The antibody Fv in this example covers a helix of the bacterial protein PurS, a subunit of phosphoribosylformylglycinamidine synthase, together with the neighboring strands and loops. The helix presents acidic and small nonpolar side chains, while the strands offer an exposed backbone edge. Every structure and effect on binding described here is a computed prediction, and none has been measured.

Target: MARVAVDVMLKPEILDPQGQAILGAIKRLGHTGVRSVRQGKHFELDVDGTLDDATLAMIEELAATLLSNPVIEDFVVRRSE

Starting design: VH: QVQLVQSGAEVKKPGSSVKVSCKASGGTSNMHKLSWVRQAPGQGLEWMGWINTNSGRTNYAQKFQGRVIITADESSNTAYMELNSLKSEDTAVYYCAKPLYEFDDEDGIYRYAGVGIWGQGTMVTVSS VL: DIVLTQTPLSLPVSLGDQASISCRSSQSLLNSFGMNSLHWYLQKPGQSPKLLIYKASNRFSGVPDRFSGSGSGTDFTLKISRVEAEDLGVYFCSQRLQPGRATFGAGTKLELK

Co-folded model of the target and the binder:
């Protein structure tokens, strides 16, 4: 049994309206020093077996096709504690 | 360790088809993802497509869409690449290859490290 | 498709020389997580390509430390600090910014003068 995380973020060139709205709210609350906000998704996966190359290829496919939209988003696969 | 062993060289006539096999051995029995890449004599590498061997899902490069069929037989750990309507410019060495992943202790990320396990290549010659 | 332009196409060297190979991408290969999807391969005569450098600057397991990769975004460099006979062959850069949409550079032949 292995546990991994998949983090998903919008590509840098893609506008993040929710991040822009949050930045505006931060400024209206009087907080300075935050120059930008971008939000993402975090998935925790429990996977049978070991994290060999075959399993990592499967997780990468899930991340690319189901957990993200590869036209507008990037992802990484991390070890989960 | 996983090894990829491909079928032998083939000589084909224009307009015919070729089917190259790629058998995985060693490591786990799951092949999950396999890519096909070709190299014409004296030329660079050209990615053709991939298959997810569990689901049978494929993705083909636009240049080969409609002419290439990639399949797999999970019970024999063998994938196949069929290229139809062969032309002389399809003369090339055809490789199957598997992705590799590396782990970085500093950031905890599993990184795609390219296609690191390659078959020995299959020469396909298309001539009249 | 993302076009990778390698220079030079042929690089004659003497053993012991430093060698430098450039790869330029038609669009940025840098993602939201600060990683560059650029890889380097060596193909020796009569052999399959072998991975040298992944994600622009990471040496693959077993690759000697005389090989180093650098660059970000659109401009990348592979350097060999001291060329040895076993380093001769054709070097390719490759990108896979989107899974399933890989492309390769045309190659750089490293050969003896």

Numbering is sequential along each chain. Binder residues are marked VH or VL, and unmarked residues belong to the target. Each trial is compared with the parent, the best design up to that point.

The VH His32Phe variant is predicted to bind the target better. In CDR-H1, the histidine rests only on Ala54, whereas phenylalanine extends along the helix to Ala57, Met58 and Glu61. VH Lys33 also gains a salt bridge with Glu61. The larger, nonpolar ring probably suits this shallow surface of alanine and methionine. This variant becomes the parent.

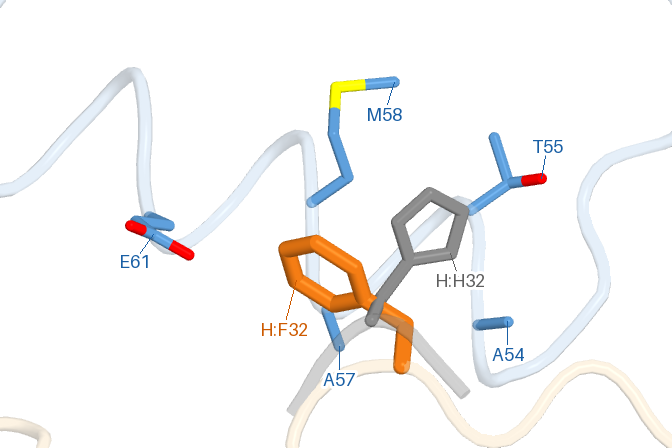
VH His32Phe beside Ala54, Ala57, Met58 and Glu61, with the old side chain gray, the new one orange and target residues blue. Here and below, any dashes link polar atoms that lie close in one sampled model; the text follows the consensus of the predictions, so the two can differ.

In the next trial, VH Gly108Pro is a predicted loss for binding. This CDR-H3 position keeps its backbone hydrogen bond with Arg79, but VH Asp107 loses its bond to Arg78, and the VH Lys33 salt bridge disappears. The loop may need a backbone shape that glycine adopts more easily. Glycine stays.

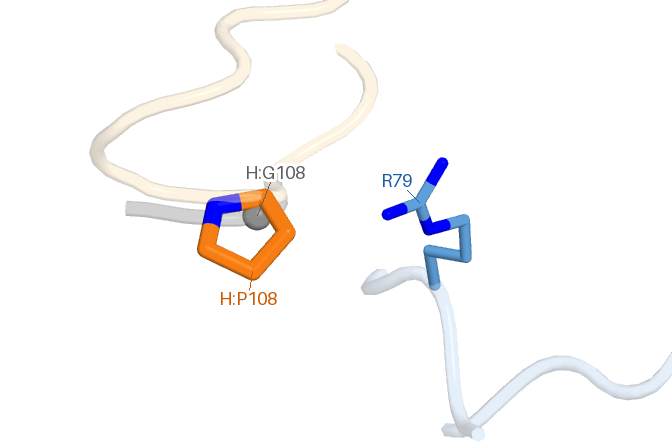
VH Gly108Pro beside Arg79.

Substituting VH Tyr101Asn and VL Arg96Ser together weakens predicted binding. The CDR-H3 tyrosine lies against Asp53, Leu56, Ala57 and Glu60, hydrogen bonding to both acids, and the CDR-L3 arginine forms a salt bridge with Glu60. Neither shorter replacement holds a steady contact. New interactions elsewhere, including a salt bridge from VH Lys98 to Asp53, apparently fail to compensate. The cost cannot be divided between the substitutions, and both are discarded.

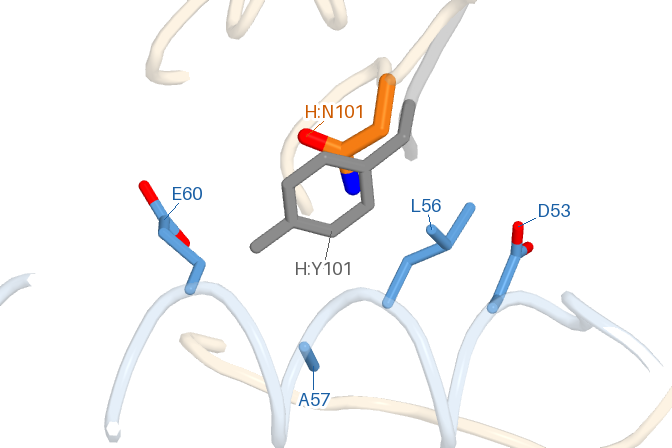
VH Tyr101Asn beside Asp53, Leu56, Ala57 and Glu60.

The VL Ser32Asn change seems to do little for predicted binding. Asparagine preserves the hydrogen bonds from this CDR-L1 position to Asp74, adds one to the Leu10 backbone, and reaches Met9 and Lys11. Meanwhile VL Phe33 slips off Val8, and VH Asp107 releases Arg78. The gains and losses may cancel, and the parent is unchanged.

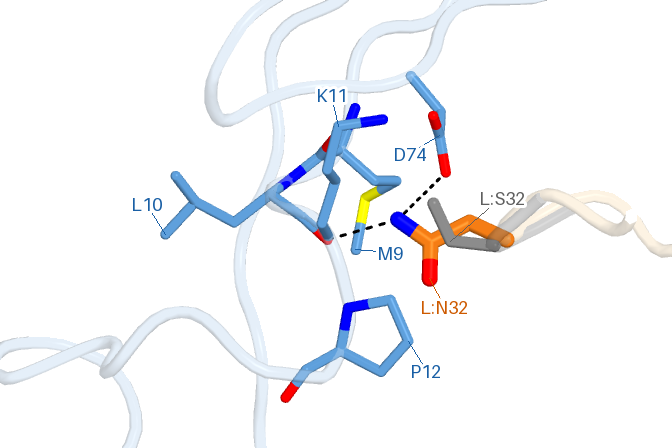
VL Ser32Asn beside Met9, Leu10, Lys11, Pro12 and Asp74.

The computed effect of VL Gln98Tyr is also neutral. The CDR-L3 glutamine hydrogen bonds to the Pro70 backbone, while tyrosine merely brushes Lys11 and Pro70. That bond appears dispensable, but the ring brings no advantage and is not adopted.

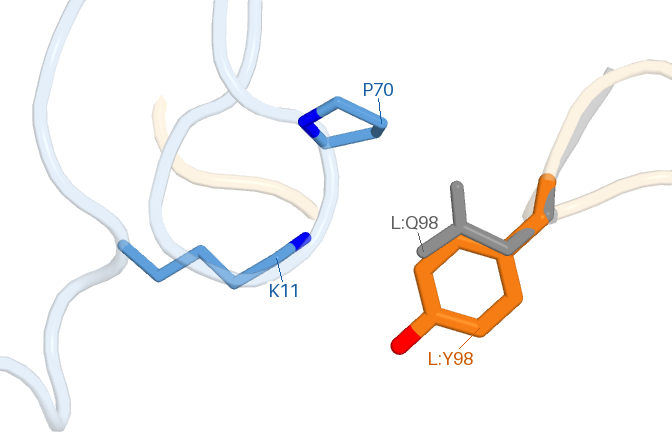
VL Gln98Tyr beside Lys11 and Pro70.

The VH Gly108Glu variant is predicted to bind far worse, and is rejected. The backbone bond with Arg79 survives, so the contacts do not explain the loss. Since proline and glutamate are so unlike each other, the shared problem may be the removal of glycine itself.

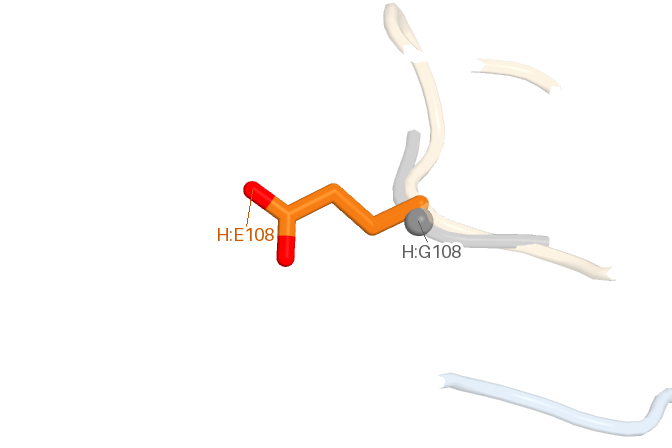
The VH Gly108Glu substitution.

One residue along, VH Ile109Tyr counts as a loss in the prediction. Both side chains lie against Val76 and Arg78, but with tyrosine the VH Asp107 bond to Arg78 is missing. The bulkier ring finds no new partner and may fit the strand less well, so isoleucine remains.

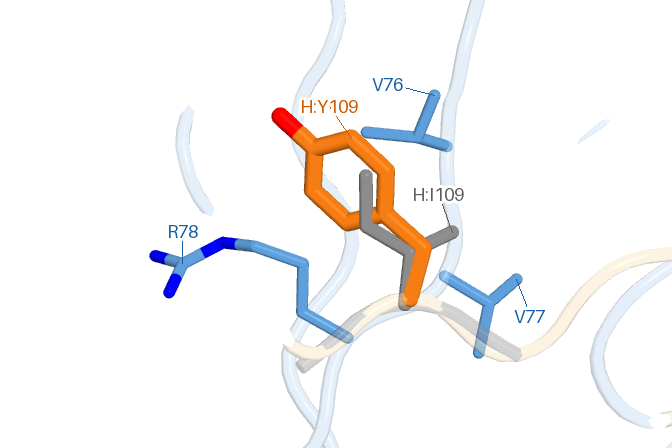
VH Ile109Tyr beside Val76, Val77 and Arg78.

Introducing VH Leu100Met with VL Phe33Leu weakens modelled binding. The CDR-H3 position only grazes Asp53 with either residue. In CDR-L1, phenylalanine spreads over Asp7 to Met9 and Asp74 to Val76, whereas leucine retains only Met9, Phe75 and Val76. Reduced coverage of the strands is a plausible cause, but the VH Lys33 salt bridge is lost too, and either substitution could be responsible. Neither is kept.

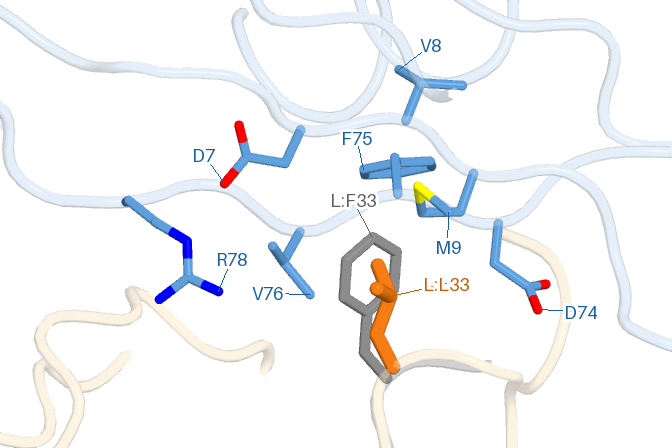
VL Phe33Leu beside Asp7, Val8, Met9, Asp74, Phe75 and Val76.

The VH Leu100Tyr change seems to hurt predicted binding. Tyrosine, like leucine, hardly reaches Asp53, and VH Lys33 again loses Glu61. That loss accompanies both replacements of this leucine, hinting that it supports the surrounding loops. Leucine is retained.

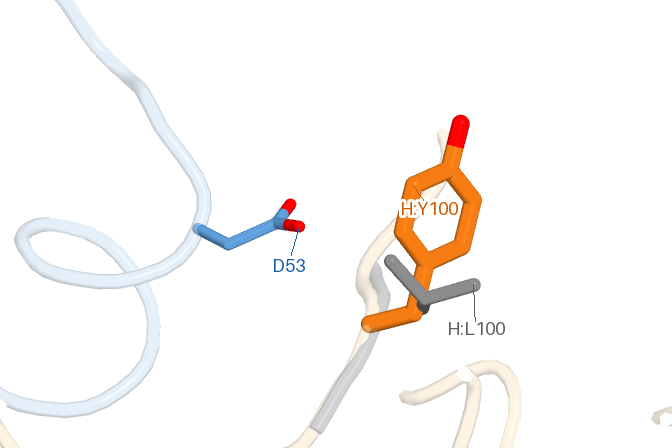
VH Leu100Tyr beside Asp53.

The predicted effect of VL Pro99Ser is favorable. The CDR-L3 proline sits at the fringe of Glu60 and Ala64, and serine makes no steady contact here. However, the adjacent VL Gln98 now lies against Phe75, so releasing the proline's constraint may let the loop settle more comfortably. This variant is the new parent.

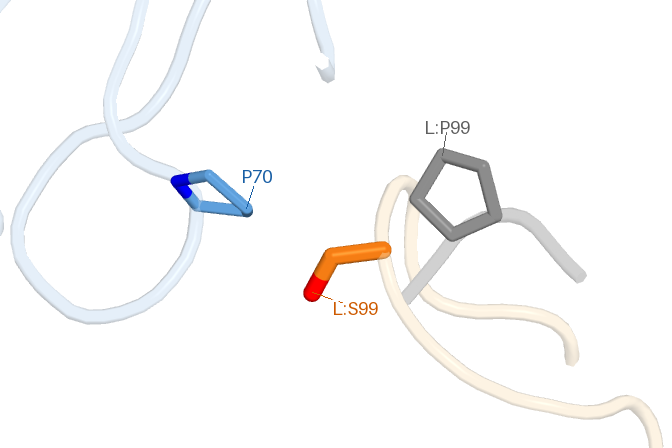
VL Pro99Ser near Pro70, with the old binder laid onto the new pose.

The VH Asn52Leu/Glu106Ser variant is expected to bind better. In CDR-H2, leucine exchanges the asparagine's hydrogen bond to Glu61 for packing against the same residue. The CDR-H3 position has no steady contact before or after, while VH Lys33 loses packing on Glu61 and VH Asp107 loses its bond to Arg78. Nonpolar cover for the glutamate's carbon chain might help, as might less negative charge near an acidic target, but neither substitution is tested alone. Both pass into the parent.

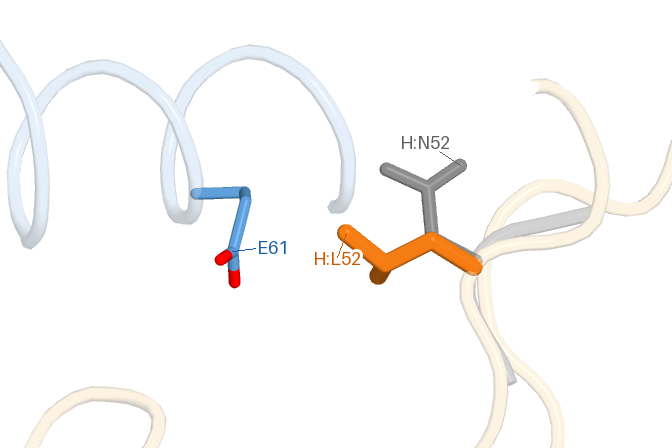
VH Asn52Leu beside Glu61.

By prediction, VL Ser32Ala makes little difference to binding. Removing the hydroxyl costs the side-chain hydrogen bonds to Asp74 and the Leu10 backbone. Alanine still bonds to Asp74 through its own backbone and touches Pro12. With serine, asparagine and alanine faring alike, side-chain hydrogen bonding seems unimportant here. Serine stays.

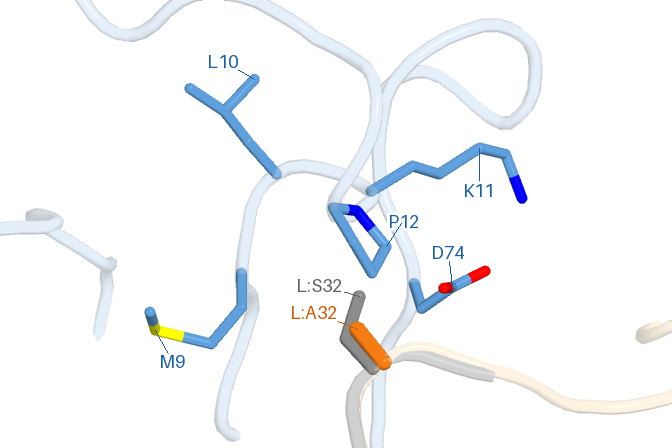
VL Ser32Ala beside Leu10, Pro12 and Asp74.

Placing VL Arg96Leu in the binder weakens predicted binding. Leucine cannot replace the salt bridge with Glu60, and VL Met35 loses contact with Val76. This single substitution supports a real preference in the model for a positive charge facing Glu60, and arginine is kept.

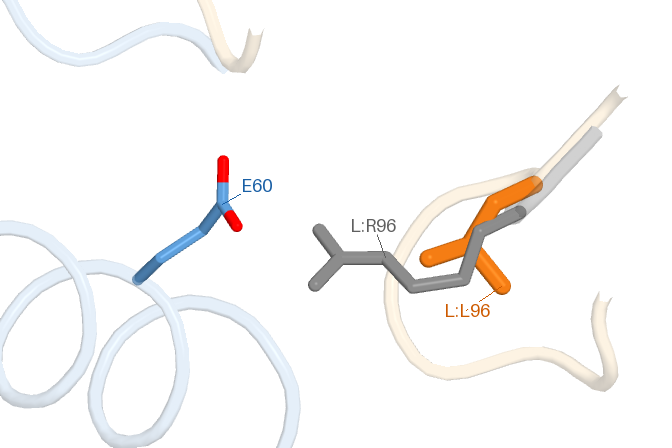
VL Arg96Leu beside Glu60.

The VH Arg57Ser/Gly108Asp change seems to hurt computed binding. Serine gives up the CDR-H2 arginine's salt bridge with Glu61, while aspartate maintains the backbone bond with Arg79. VH Asp105 also loses its salt bridge to Arg79, and VL Ser32 its bond to Leu10. This trial alone cannot assign the cause, and the pair is dropped.

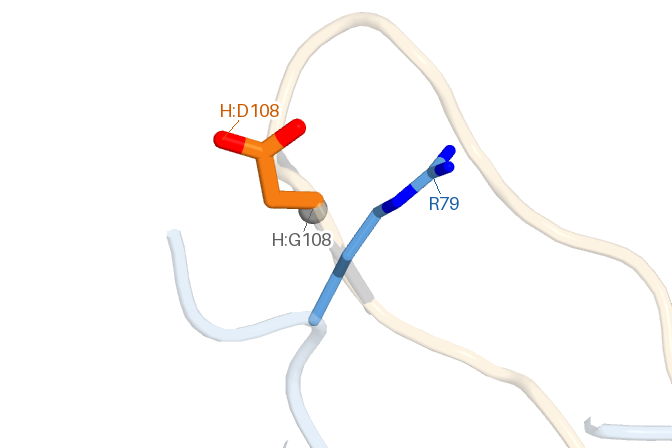
VH Gly108Asp beside Arg79.

The modelled effect of VH Asp107Thr is detrimental. Aspartate has only glancing contact with Arg78 in the parent, and threonine restores the backbone hydrogen bond. Yet the VH Asp105 salt bridge to Arg79 and the VL Met35 contact with Val76 both disappear. Aspartate may help arrange the tip of CDR-H3 beside these arginines, and it remains.

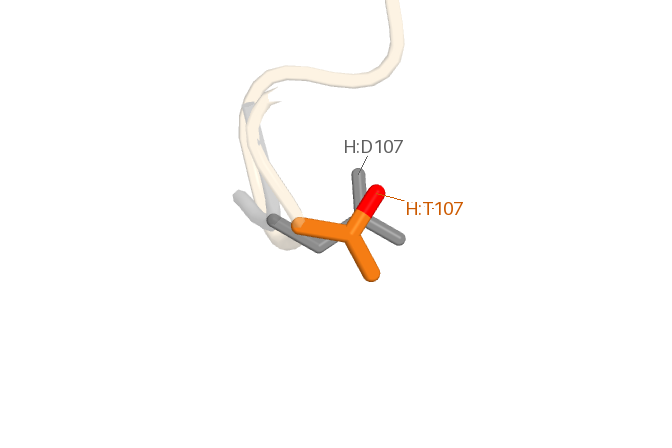
The VH Asp107Thr substitution.

The VH Arg57Ser variant is predicted to bind about as well as the parent, which stands. Serine loses the salt bridge with Glu61 at little apparent cost, perhaps because VH Lys33 already pairs with that acid. The result points to VH Gly108Asp as the likely liability in the earlier pair, consistent with the other replacements of that glycine.

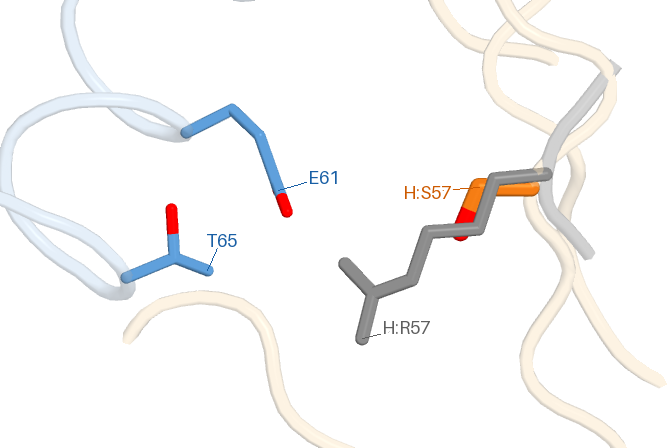
VH Arg57Ser beside Glu61 and Thr65.

VH Pro99His comes out as a predicted loss for binding. This CDR-H3 proline skims Asp53 and Ala57, and histidine skims only Asp53. VH Lys33 switches its salt bridge from Glu61 to Glu60, VH Lys98 pairs with Asp53, and VH Phe32 leaves Glu61. Proline may hold the base of the loop in a better arrangement against the helix, and it is retained.

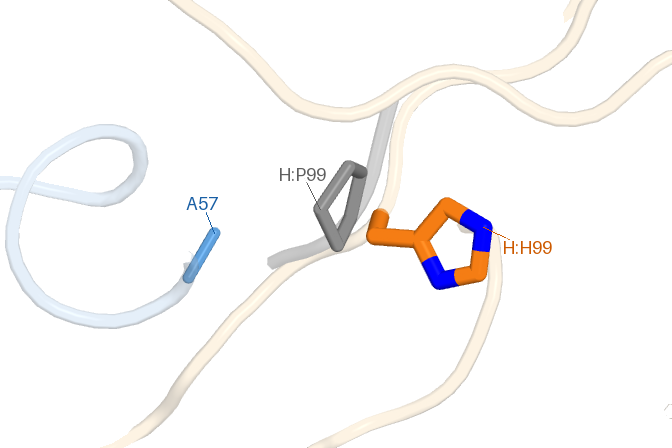
VH Pro99His beside Ala57.

The best design overall carries VH His32Phe/Asn52Leu/Glu106Ser and VL Pro99Ser. It is predicted to bind far better than the starting design, with a confidently modelled interface in which VL Ser99 now hydrogen bonds to Glu61.

Final design: VH: QVQLVQSGAEVKKPGSSVKVSCKASGGTSNMFKLSWVRQAPGQGLEWMGWILTNSGRTNYAQKFQGRVIITADESSNTAYMELNSLKSEDTAVYYCAKPLYEFDDSDGIYRYAGVGIWGQGTMVTVSS VL: DIVLTQTPLSLPVSLGDQASISCRSSQSLLNSFGMNSLHWYLQKPGQSPKLLIYKASNRFSGVPDRFSGSGSGTDFTLKISRVEAEDLGVYFCSQRLQSGRATFGAGTKLELK

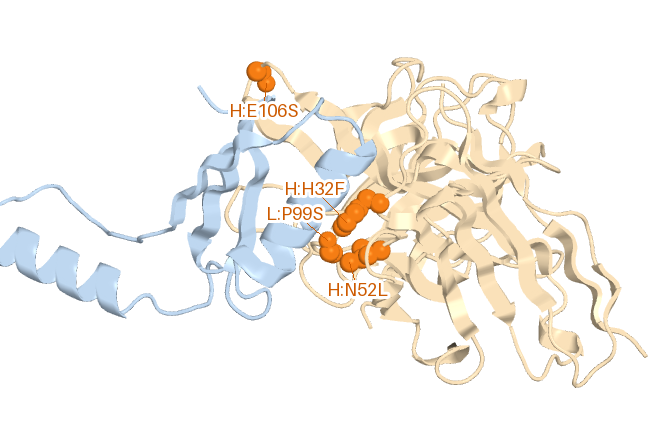
The final complex, with the target pale blue, the binder pale orange and side chains that differ from the start as orange spheres.

Along the helix, the predictions favor a nonpolar ring at VH 32, covering Ala54, Ala57 and Met58, and arginine at VL 96, facing Glu60. VH Tyr101 supplies both packing and hydrogen bonds, although it is only replaced as part of a pair. Glu61 is met by VH Lys33 and VH Leu52, and its additional salt bridge from VH Arg57 appears optional.

On the strands, the predictions favor glycine at VH 108 and isoleucine over tyrosine at VH 109. VH Tyr110, never varied, pairs its backbone with Val77, and VL Phe33 provides broad aromatic cover. VL 32 and VL 98 tolerate the alternatives tried, and VL 99 does better with serine than proline.

The modelled results argue against replacing VH Gly108, removing the positive charge opposite Glu60, or disturbing VH Pro99, VH Leu100 and VH Asp107. Those last residues scarcely touch the target but probably position the ones that do, and an extra hydrogen bond or salt bridge does not reliably make up for changing them.